# Fitting an antibody to toxin CcdB

A phenylalanine in the last helix of CcdB, a bacterial toxin that poisons DNA gyrase, offers a broad, greasy ring for an antibody Fv to gather around. Every structure here is computed, and every verdict on binding comes from a prediction, not an experiment.

Target sequence: MNRFDVVRNGDSASQRRVPYLLIVQSELLADFPTHVVVPLIRQKGVGSTPASLLNPRFDIENETLVMFTQQLAGLPKRYLGKLVCNLEAQRNTIVRALDFLFDGI

Starting Fv: VH: EVKLVESGGGLVAPGGSLKLSCAASGFKDSTKWMSWVRQTPEKRLEWVAYILVFFGIKYYPDTVKGRFTISRDNAKNTLYLQMSSLKSEDTAIYYCIRGDLFFAYWGQGTTLTVSS VL: DVLMTQTPLSLPVSLGDQASISCRSSQTLSSFLGRSFFEWYLQKPGQSPKLLIYRTSFRFSGVPDRFSGSGSGTDFTLKISRVEAEDLGVYYCFQAVYVTRTFGGGTKLEIK

Structure prediction before any mutation:
Amino acid sequence: MNRFDVVRNGDSASQRRVPYLLIVQSELLADFPTHVVVPLIRQKGVGSTPASLLNPRFDIENETLVMFTQQLAGLPKRYLGKLVCNLEAQRNTIVRALDFLFDGI
Amino acid sequence: EVKLVESGGGLVAPGGSLKLSCAASGFKDSTKWMSWVRQTPEKRLEWVAYILVFFGIKYYPDTVKGRFTISRDNAKNTLYLQMSSLKSEDTAIYYCIRGDLFFAYWGQGTTLTVSS
Amino acid sequence: DVLMTQTPLSLPVSLGDQASISCRSSQTLSSFLGRSFFEWYLQKPGQSPKLLIYRTSFRFSGVPDRFSGSGSGTDFTLKISRVEAEDLGVYYCFQAVYVTRTFGGGTKLEIK
Repeated sequence: MNRFDVVRNGDSASQRRVPYLLIVQSELLADFPTHVVVPLIRQKGVGSTPASLLNPRFDIENETLVMFTQQLAGLPKRYLGKLVCNLEAQRNTIVRALDFLFDGI
Repeated sequence: EVKLVESGGGLVAPGGSLKLSCAASGFKDSTKWMSWVRQTPEKRLEWVAYILVFFGIKYYPDTVKGRFTISRDNAKNTLYLQMSSLKSEDTAIYYCIRGDLFFAYWGQGTTLTVSS
Repeated sequence: DVLMTQTPLSLPVSLGDQASISCRSSQTLSSFLGRSFFEWYLQKPGQSPKLLIYRTSFRFSGVPDRFSGSGSGTDFTLKISRVEAEDLGVYYCFQAVYVTRTFGGGTKLEIK
């Protein structure tokens, strides 16, 4: 697992609501028991109008997904499913969202 | 205002069961996780259950795994801890804890005593 | 599980003294998200624990600036620059870096 990989959500209970996970912690820290991920959710699930900087959008497998940065969490590897793509090309957008979350409070 | 109110503690014989409740108010949708932490008579703090609210994923330490179940009713904003096969070492004050990204808020606790 | 070892177990002080409490973890608590998810709590007699320091070094709202947290890796410290009567109680360190959350055993700050 590499940083900015998009993987399928491996948790059967939440897969429909959260189809993908964005990995923001690189595999070089694999001696931690968890990976830090951000859920990618469908636009219907966002609710109120999000700030575009905090909740950027990405096209994944012909869908528009929203990076729900506020729900960043550490998950065990067993919840990380198959690799779908990598968003390194969008790293500045992802990093700005993370910076906004931690610094814009 | 954020409030956490635990209830359901009491005296139970070894091998018995009990369900704790925690009513949370003041926040909706901003809750990232909830947890149960107990404080033993020796004043040690021990985590016993944790739920990632958005994901619905639950975690337990080996000391209670298989005996305790954390659950949450999102509509009622209520956290539960179902406890079974209780042992004397489960005697403690049980605190409900709610977190957002940075802060943890603790309730006042409810006491469980496991004694014959 | 990550063992959190606090020293000292008891810290007798006079009011106005500087106090220092250490917490050592059995595994690194480093995080690429900046400061570690490491916290200090104070439990005063008859109360539930209250958050003092979060993310290693940030003071929670209403916590006086005489409290400071620092550390990285496996070694973390809470300092009180001038102890007041309201600071007495039991201090706990806590890590949320790993799935299994763990507390230190506590340090009782008490009057000599």

Numbering runs sequentially along each chain. Antibody residues carry VH or VL, and all others belong to the target.

At the start, VH Leu101, VH Phe102, VL Leu33 and VL Arg55 surround that ring, target Phe102. CDR-H2 lies against a mostly nonpolar patch including Val18, Leu21, Pro39 and Leu75. Each trial is compared with the baseline, the best design so far.

## VH K32Q + F55L, VL S30L + V99T

How do these mutations in CDR-H1, H2, L1 and L3 fare? Predicted binding is reduced.

In the baseline, VH Lys32 hydrogen-bonds to the backbone of Gln70 and Leu72, and VH Phe55 rests on Leu21, Pro39 and Leu75. VL Val99 meets Thr34 and Pro76, while VL Ser30 grazes target Phe32. The variant cannot be placed reliably, so no single cause emerges.

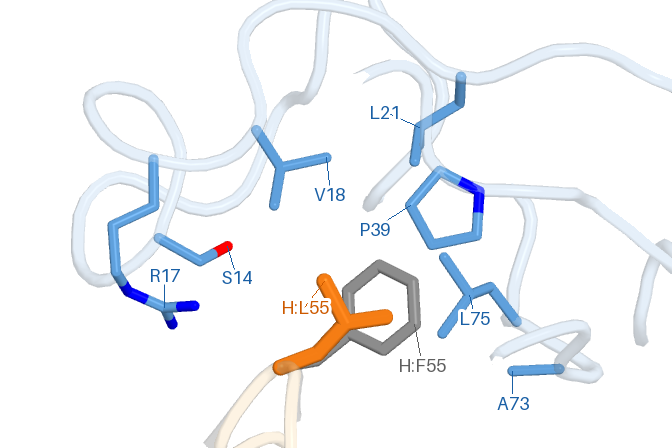
VH F55L near Leu21, Pro39 and Leu75, with the old side chain gray, the new one orange and target residues blue. Throughout, dashed lines are the polar contacts of just the one model drawn; the text follows the consensus of the predictions, so the two can differ.

## VH F54S, VL F37I

What if two phenylalanines, in CDR-H2 and L1, get smaller? The design is far less likely to bind, by the model, and has no dependable pose.

VH Phe54 lies against Val18, Pro39, Phe68 and Gln71, a surface that a small, polar serine could hardly cover. That is a plausible cause, although VL Phe37, which only skims target Phe102, changes too.

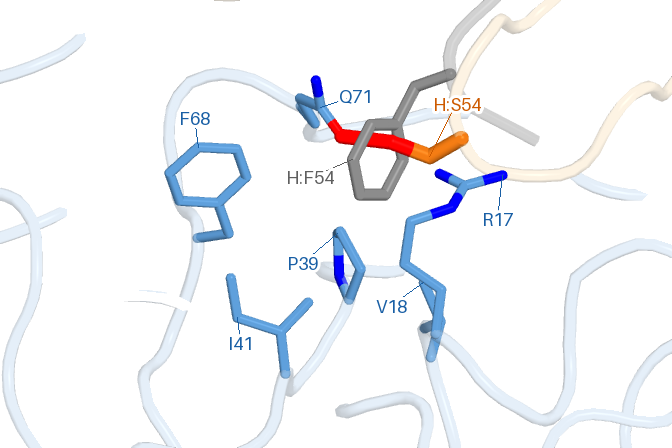
VH F54S with Val18, Pro39, Phe68 and Gln71.

## VH L52F + Y59L, VL Y98L + V99I

Can CDR-H2 and L3 trade one set of hydrophobic shapes for another? The combination is predicted to be strongly deleterious.

Beforehand, VH Leu52 sits on Ala73, VH Tyr59 and VL Val99 flank Pro76, and VL Tyr98 covers target Phe32 and Pro33. Afterwards, placement is uncertain. Rings often stack well on proline, so losing the tyrosines may contribute.

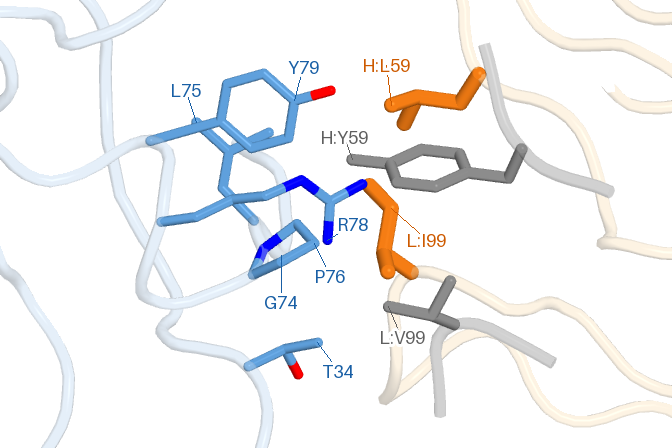
VL V99I and VH Y59L around Thr34 and Pro76.

## VL F32G

What happens when a CDR-L1 ring gives way to glycine? Predicted binding is improved, and this becomes the baseline.

VL Phe32 presses on Val24, Gln25, Leu29 and Val36, whereas glycine only brushes Arg3, Ser26 and Leu29. However, VL Leu33 now reaches Val24, and VH Phe102 reaches target Leu101. Perhaps the ring crowds its neighbours, or glycine lets the loop settle. A side chain with many contacts is not necessarily useful.

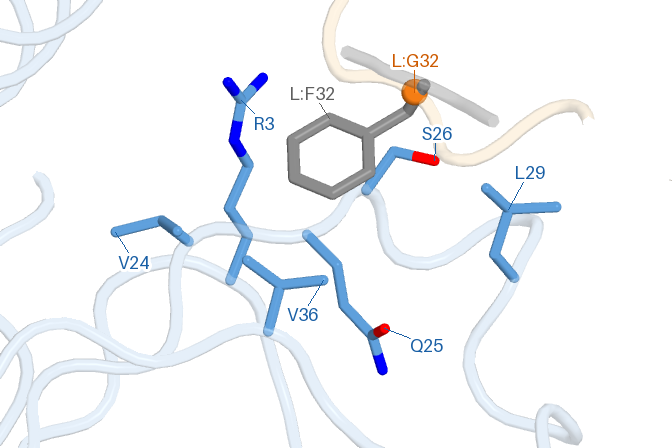
VL F32G beside Val24, Gln25, Leu29 and Val36.

## VH K32N + F54L + F55L, VL V97A

Do smaller side chains suit CDR-H1, H2 and L3? This design is predicted to bind better, and all four mutations carry forward.

VH Asn32 hydrogen-bonds to the backbone of both Gln70 and Leu72, where the baseline lysine reaches only Leu72. VH Thr31 gains a backbone hydrogen bond to Gln71. VH Leu54 keeps most of the former ring's contacts, while VH Leu55 shifts from Leu21 and Pro39 to Val18 and Leu75, adding a backbone bond to Arg17. VL Ala97, like the valine, is peripheral. The added hydrogen bonds may help, but credit belongs to the set.

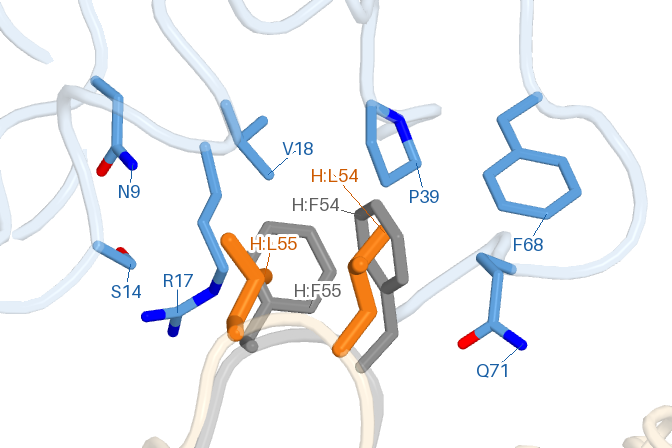
VH F54L + F55L near Arg17, Val18, Pro39 and Gln71.

## VH N32P + L54V, VL T56A + V99E

What comes of these changes to CDR-H1, H2, L2 and L3? Predicted binding falls sharply, leaving no trustworthy pose.

Proline cannot donate the hydrogen bonds of VH Asn32, and valine has less reach toward Val18 and Pro39 than VH Leu54. Glutamate brings charge where VL Val99 meets Thr34 and Pro76. Any of these could be costly. VL Thr56 has no lasting contact to lose.

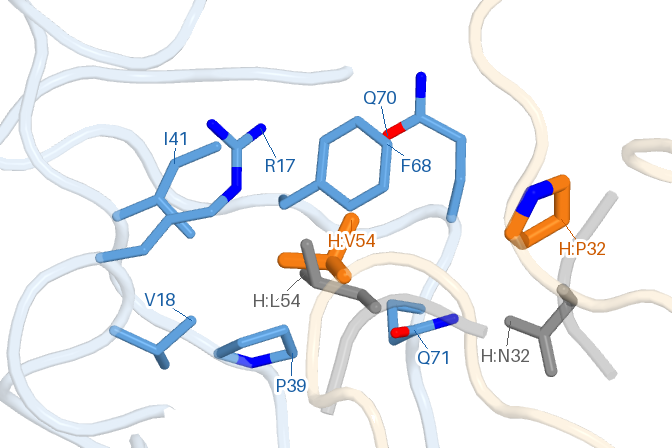
VH L54V + N32P with Val18, Pro39, Gln70 and Gln71.

## VH L55Y, VL S31N

How about tyrosine in CDR-H2 and asparagine in CDR-L1? The pair is predicted to be beneficial and joins the baseline.

VH Tyr55 keeps the leucine's contacts and adds Ser14 and Leu21. A ring with a polar tip plausibly suits this greasy patch with its polar rim. VL Asn31 settles against Leu29 and target Phe32, where serine only grazes the surface. VL Arg55 gains a salt bridge with Asp103 and a hydrogen bond to the target Phe102 backbone, though some nonpolar contacts slip, including VH Leu54 on Phe68.

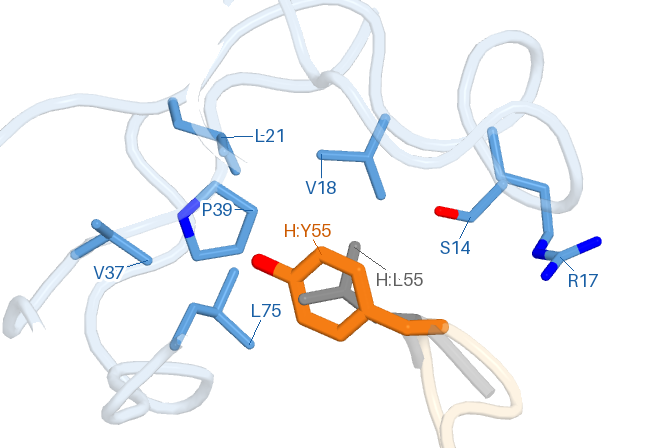
VH L55Y among Ser14, Val18, Leu21 and Leu75.

## VH Y55L + G56D

What do leucine and aspartate do side by side in CDR-H2? The variant is predicted to bind much worse.

VH Leu55 retains Val18 and Leu75 but loses Leu21, and its backbone bond moves from Arg17 to Ser14. VH Gly56 lightly touches Arg17, whereas the aspartate lies near Asp11 and Ala13, where like charges might repel. The Asp103 salt bridge also disappears.

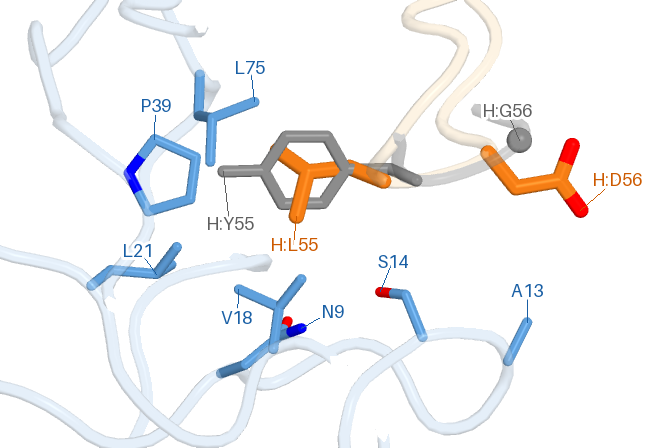
VH Y55L + G56D near Ala13, Ser14, Leu21 and Leu75.

## VH G56D, VL V99T

And that aspartate paired with threonine in CDR-L3? By the model, the design is less likely to bind.

Both positions keep their faint contacts, with Arg17 and Thr34 respectively. VH Ile57 loses Asp11, while packing around target Leu101 and Phe102 grows. These shifts do not clearly explain the result, though the CDR-H2 turn may need glycine's flexibility.

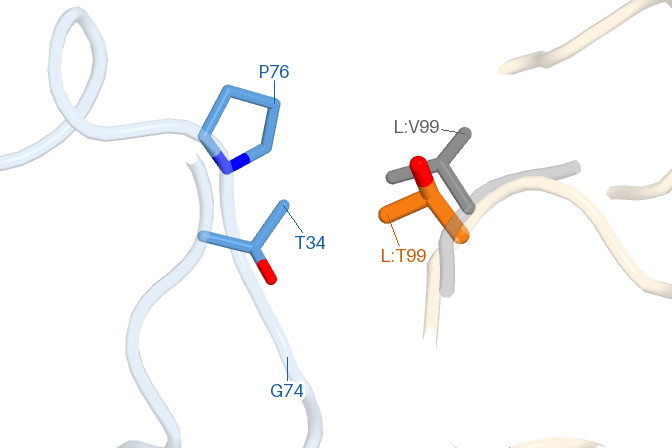
VL V99T beside Thr34 and Pro76.

## VH N32D + L54W + L101N, VL L33A

What follows from altering the three VH loops and CDR-L1 together? Predicted binding is greatly reduced, and no convincing complex forms.

Aspartate cannot donate hydrogen bonds to backbone carbonyls as VH Asn32 can, and tryptophan may overfill the space by Val18 and Pro39. VH Leu101 contacts Leu72 and target Leu101, while VL Leu33 contacts Val36, Leu72 and target Phe102. Asparagine and alanine would probably cover this oily surface poorly.

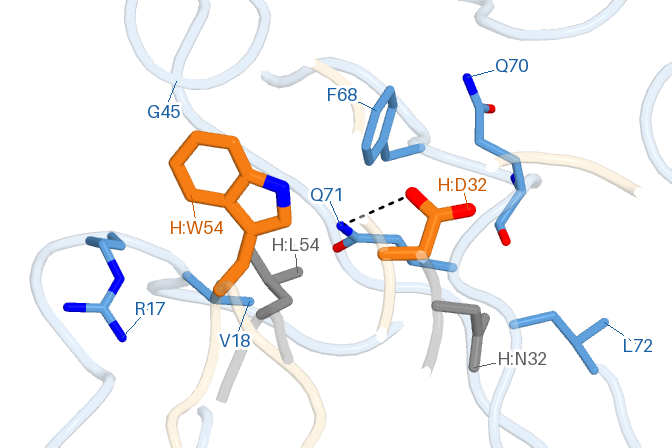
VH L54W + N32D near Val18, Gln70, Gln71 and Leu72.

## VH F103S

How does serine fare in place of this CDR-H3 phenylalanine? It is predicted to be deleterious.

Neither side chain holds a steady target contact. Yet target Phe102 loses its packing with VH Phe102 and VL Leu33, along with its hydrogen bond from VL Arg55, and VH Phe102 shifts toward target Leu101 and Ile105. VH Phe103 probably supports the binding loops from behind.

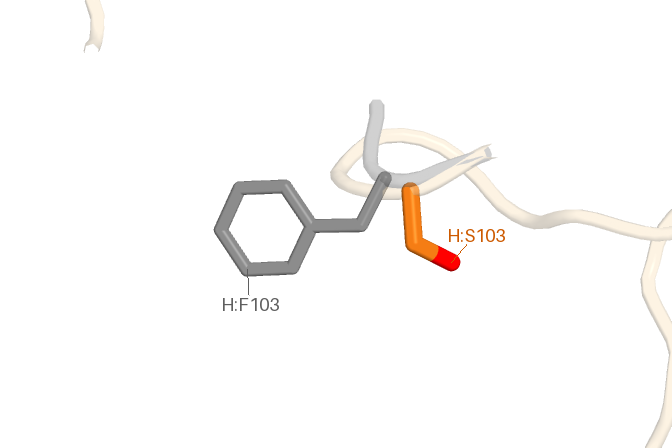
VH F103S, with no target residue close enough to draw.

## VH S30W + T31H, VL L33F + F37Y

How do CDR-H1 and L1 respond to larger, aromatic side chains? The model rates binding as far less likely and cannot settle on a pose.

In the baseline, VH Ser30 skirts Phe68, Gln70 and Gln71, and VH Thr31 makes a backbone bond to Gln71. VL Leu33 fits among Val36, Leu72 and target Phe102, with VL Phe37 brushing Leu72. Crowding is a reasonable guess, but its location is unknown.

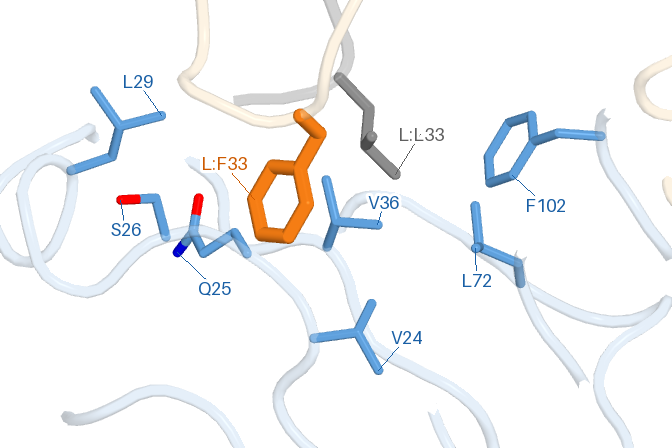
VL L33F, laid onto the baseline pose, among Val36, Leu72 and target Phe102.

## VH Y55L, VL R35I

What about leucine in CDR-H2 with isoleucine in CDR-L1? Predicted binding drops steeply.

VH Leu55 holds Val18 and Leu75 but gives up Ser14, Leu21 and the Arg17 bond. Unlike the arginine, VL Ile35 contacts target Phe102, but VL Leu33 loses that ring, so the new contact may simply displace an established one.

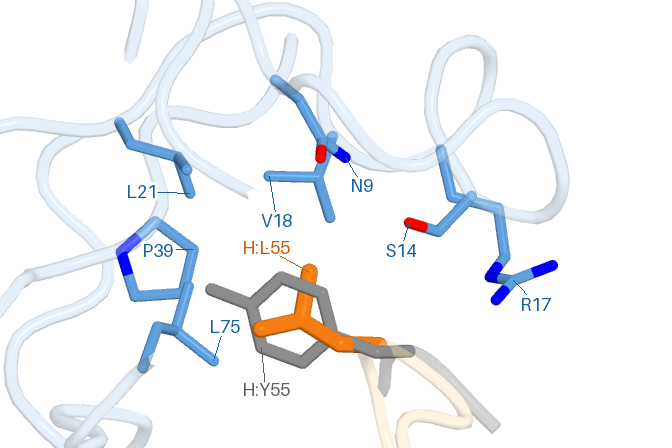
VH Y55L with Ser14, Arg17, Leu21 and Leu75.

## VH D29S + Y55L

Does the same leucine work alongside serine in CDR-H1? This pair is predicted to bind far worse.

VH position 29 stays clear of the target either way. VH Leu55 makes backbone bonds to Ser14 and Arg17 but misses Leu21. The Asp103 salt bridge and the contact between VH Phe102 and target Phe102 both vanish. Any role of the serine is presumably indirect.

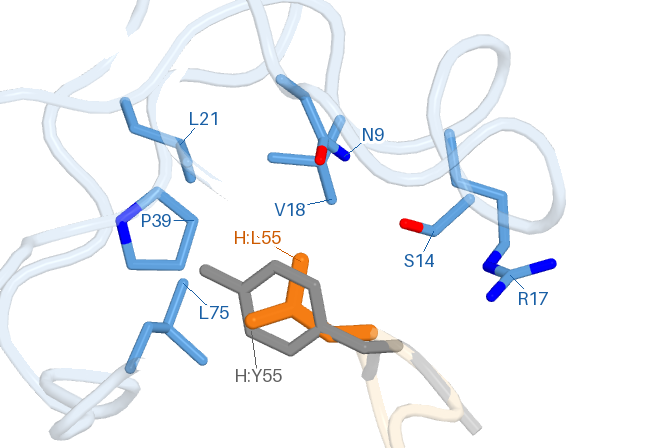
VH Y55L near Ser14, Arg17, Val18 and Leu21.

## VH L54V + Y55L

What if both of these CDR-H2 residues shrink? The change is predicted to be strongly deleterious, with no reliable pose.

In the baseline, the pair spans Val18, Leu21, Pro39 and Leu75, and both backbones bond to Arg17. Shortening the two together may leave too much of this patch unfilled.

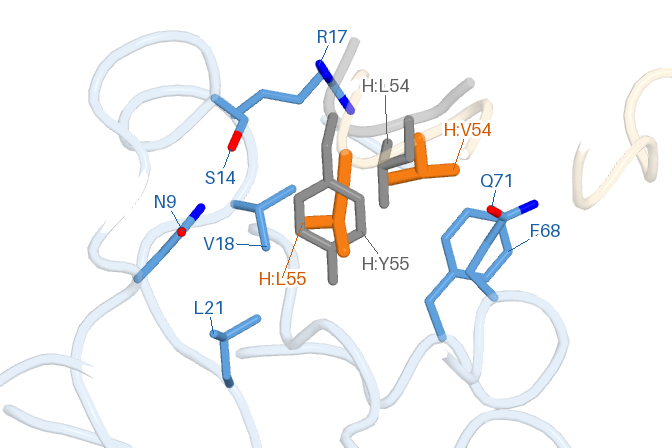
VH Y55L + L54V around Arg17, Val18, Leu21 and Gln71.

## VH Y55L

What does this mutation do alone? Predicted binding is reduced.

The leucine keeps Val18 and Leu75 but loses Ser14, Leu21 and the Arg17 bond, and VH Leu54 regaining Phe68 does not compensate. This isolates a preference for tyrosine, plausibly for its reach. The drop is smaller than in the paired trials, suggesting that each partner mutation adds a cost.

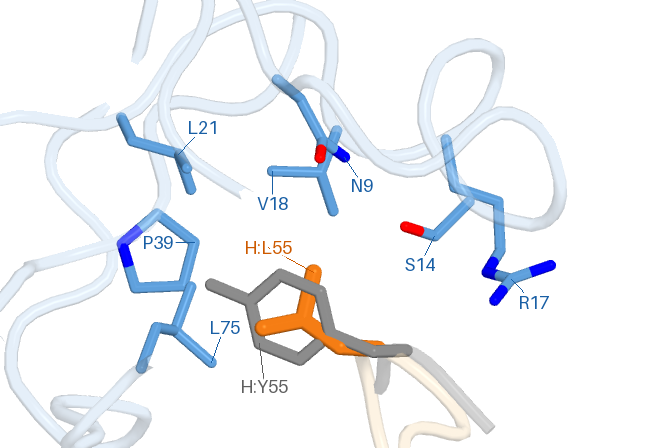
VH Y55L facing Ser14, Val18, Leu21 and Leu75.

## VH L101Y, VL L33V + Y98F + V99F

How do these swaps in CDR-H3, L1 and L3 turn out? The design is much less likely to bind, by the model.

VH Tyr101 keeps target Leu101 but loses Leu72. VL Val33 holds Val36 and trades Leu72 and target Phe102 for Val24 and Gln25. VL Phe98 adds Pro33, and VL Phe99 presses closer to Thr34, but VL Arg55 loses its hydrogen bond and salt bridge. Gains at the edge seem unable to offset losses at the centre.

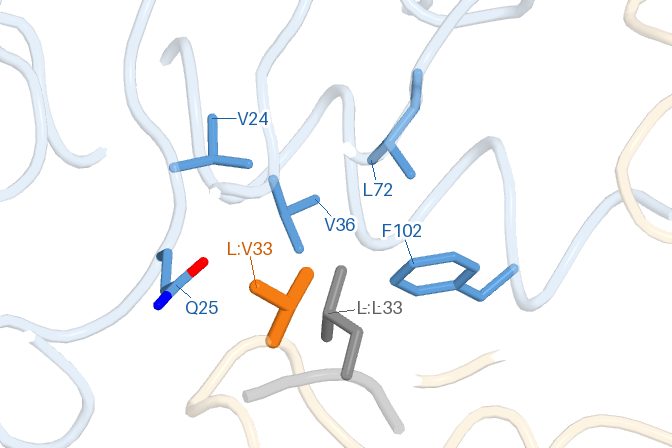
VL L33V with Val24, Gln25, Val36, Leu72 and target Phe102.

## What CcdB wants from a binder

The best design carries VH K32N + F54L + F55Y and VL S31N + F32G + V97A. It is predicted to bind far better than the start, with moderate confidence in the modelled interface.

Best Fv: VH: EVKLVESGGGLVAPGGSLKLSCAASGFKDSTNWMSWVRQTPEKRLEWVAYILVLYGIKYYPDTVKGRFTISRDNAKNTLYLQMSSLKSEDTAIYYCIRGDLFFAYWGQGTTLTVSS VL: DVLMTQTPLSLPVSLGDQASISCRSSQTLSNGLGRSFFEWYLQKPGQSPKLLIYRTSFRFSGVPDRFSGSGSGTDFTLKISRVEAEDLGVYYCFQAAYVTRTFGGGTKLEIK

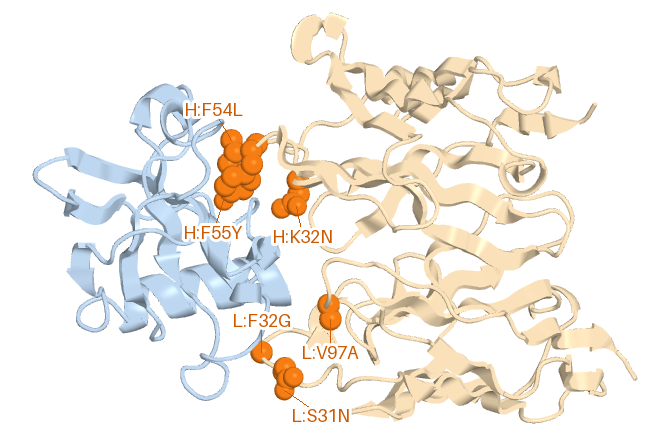
The whole complex, with CcdB pale blue, the Fv pale orange and side chains that differ from the start as orange spheres.

The predictions favor hydrophobic cover over two patches. On Val18, Leu21, Pro39 and Leu75, they favor tyrosine at VH 55 beside a leucine-sized residue at VH 54, both backbones bonding to Arg17. Around Leu72 and target Leu101 and Phe102, they favor keeping VH Leu101, VH Phe102 and VL Leu33, with VH Phe103 behind them.

The favored polar anchors are a hydrogen-bond donor such as VH Asn32 for the Gln70 and Leu72 backbone, and a positive VL Arg55 for Asp103. At the rim, VH Tyr59 and VL Tyr98 remain on Pro76 and target Phe32.

Single mutations argue against phenylalanine in place of VL Gly32, leucine at VH 55 and serine at VH 103. Less certainly, because they appear only in combinations, the predictions disfavor aspartate at VH 56, much smaller or bulkier residues at VH 54, and replacing the leucines that meet Leu72.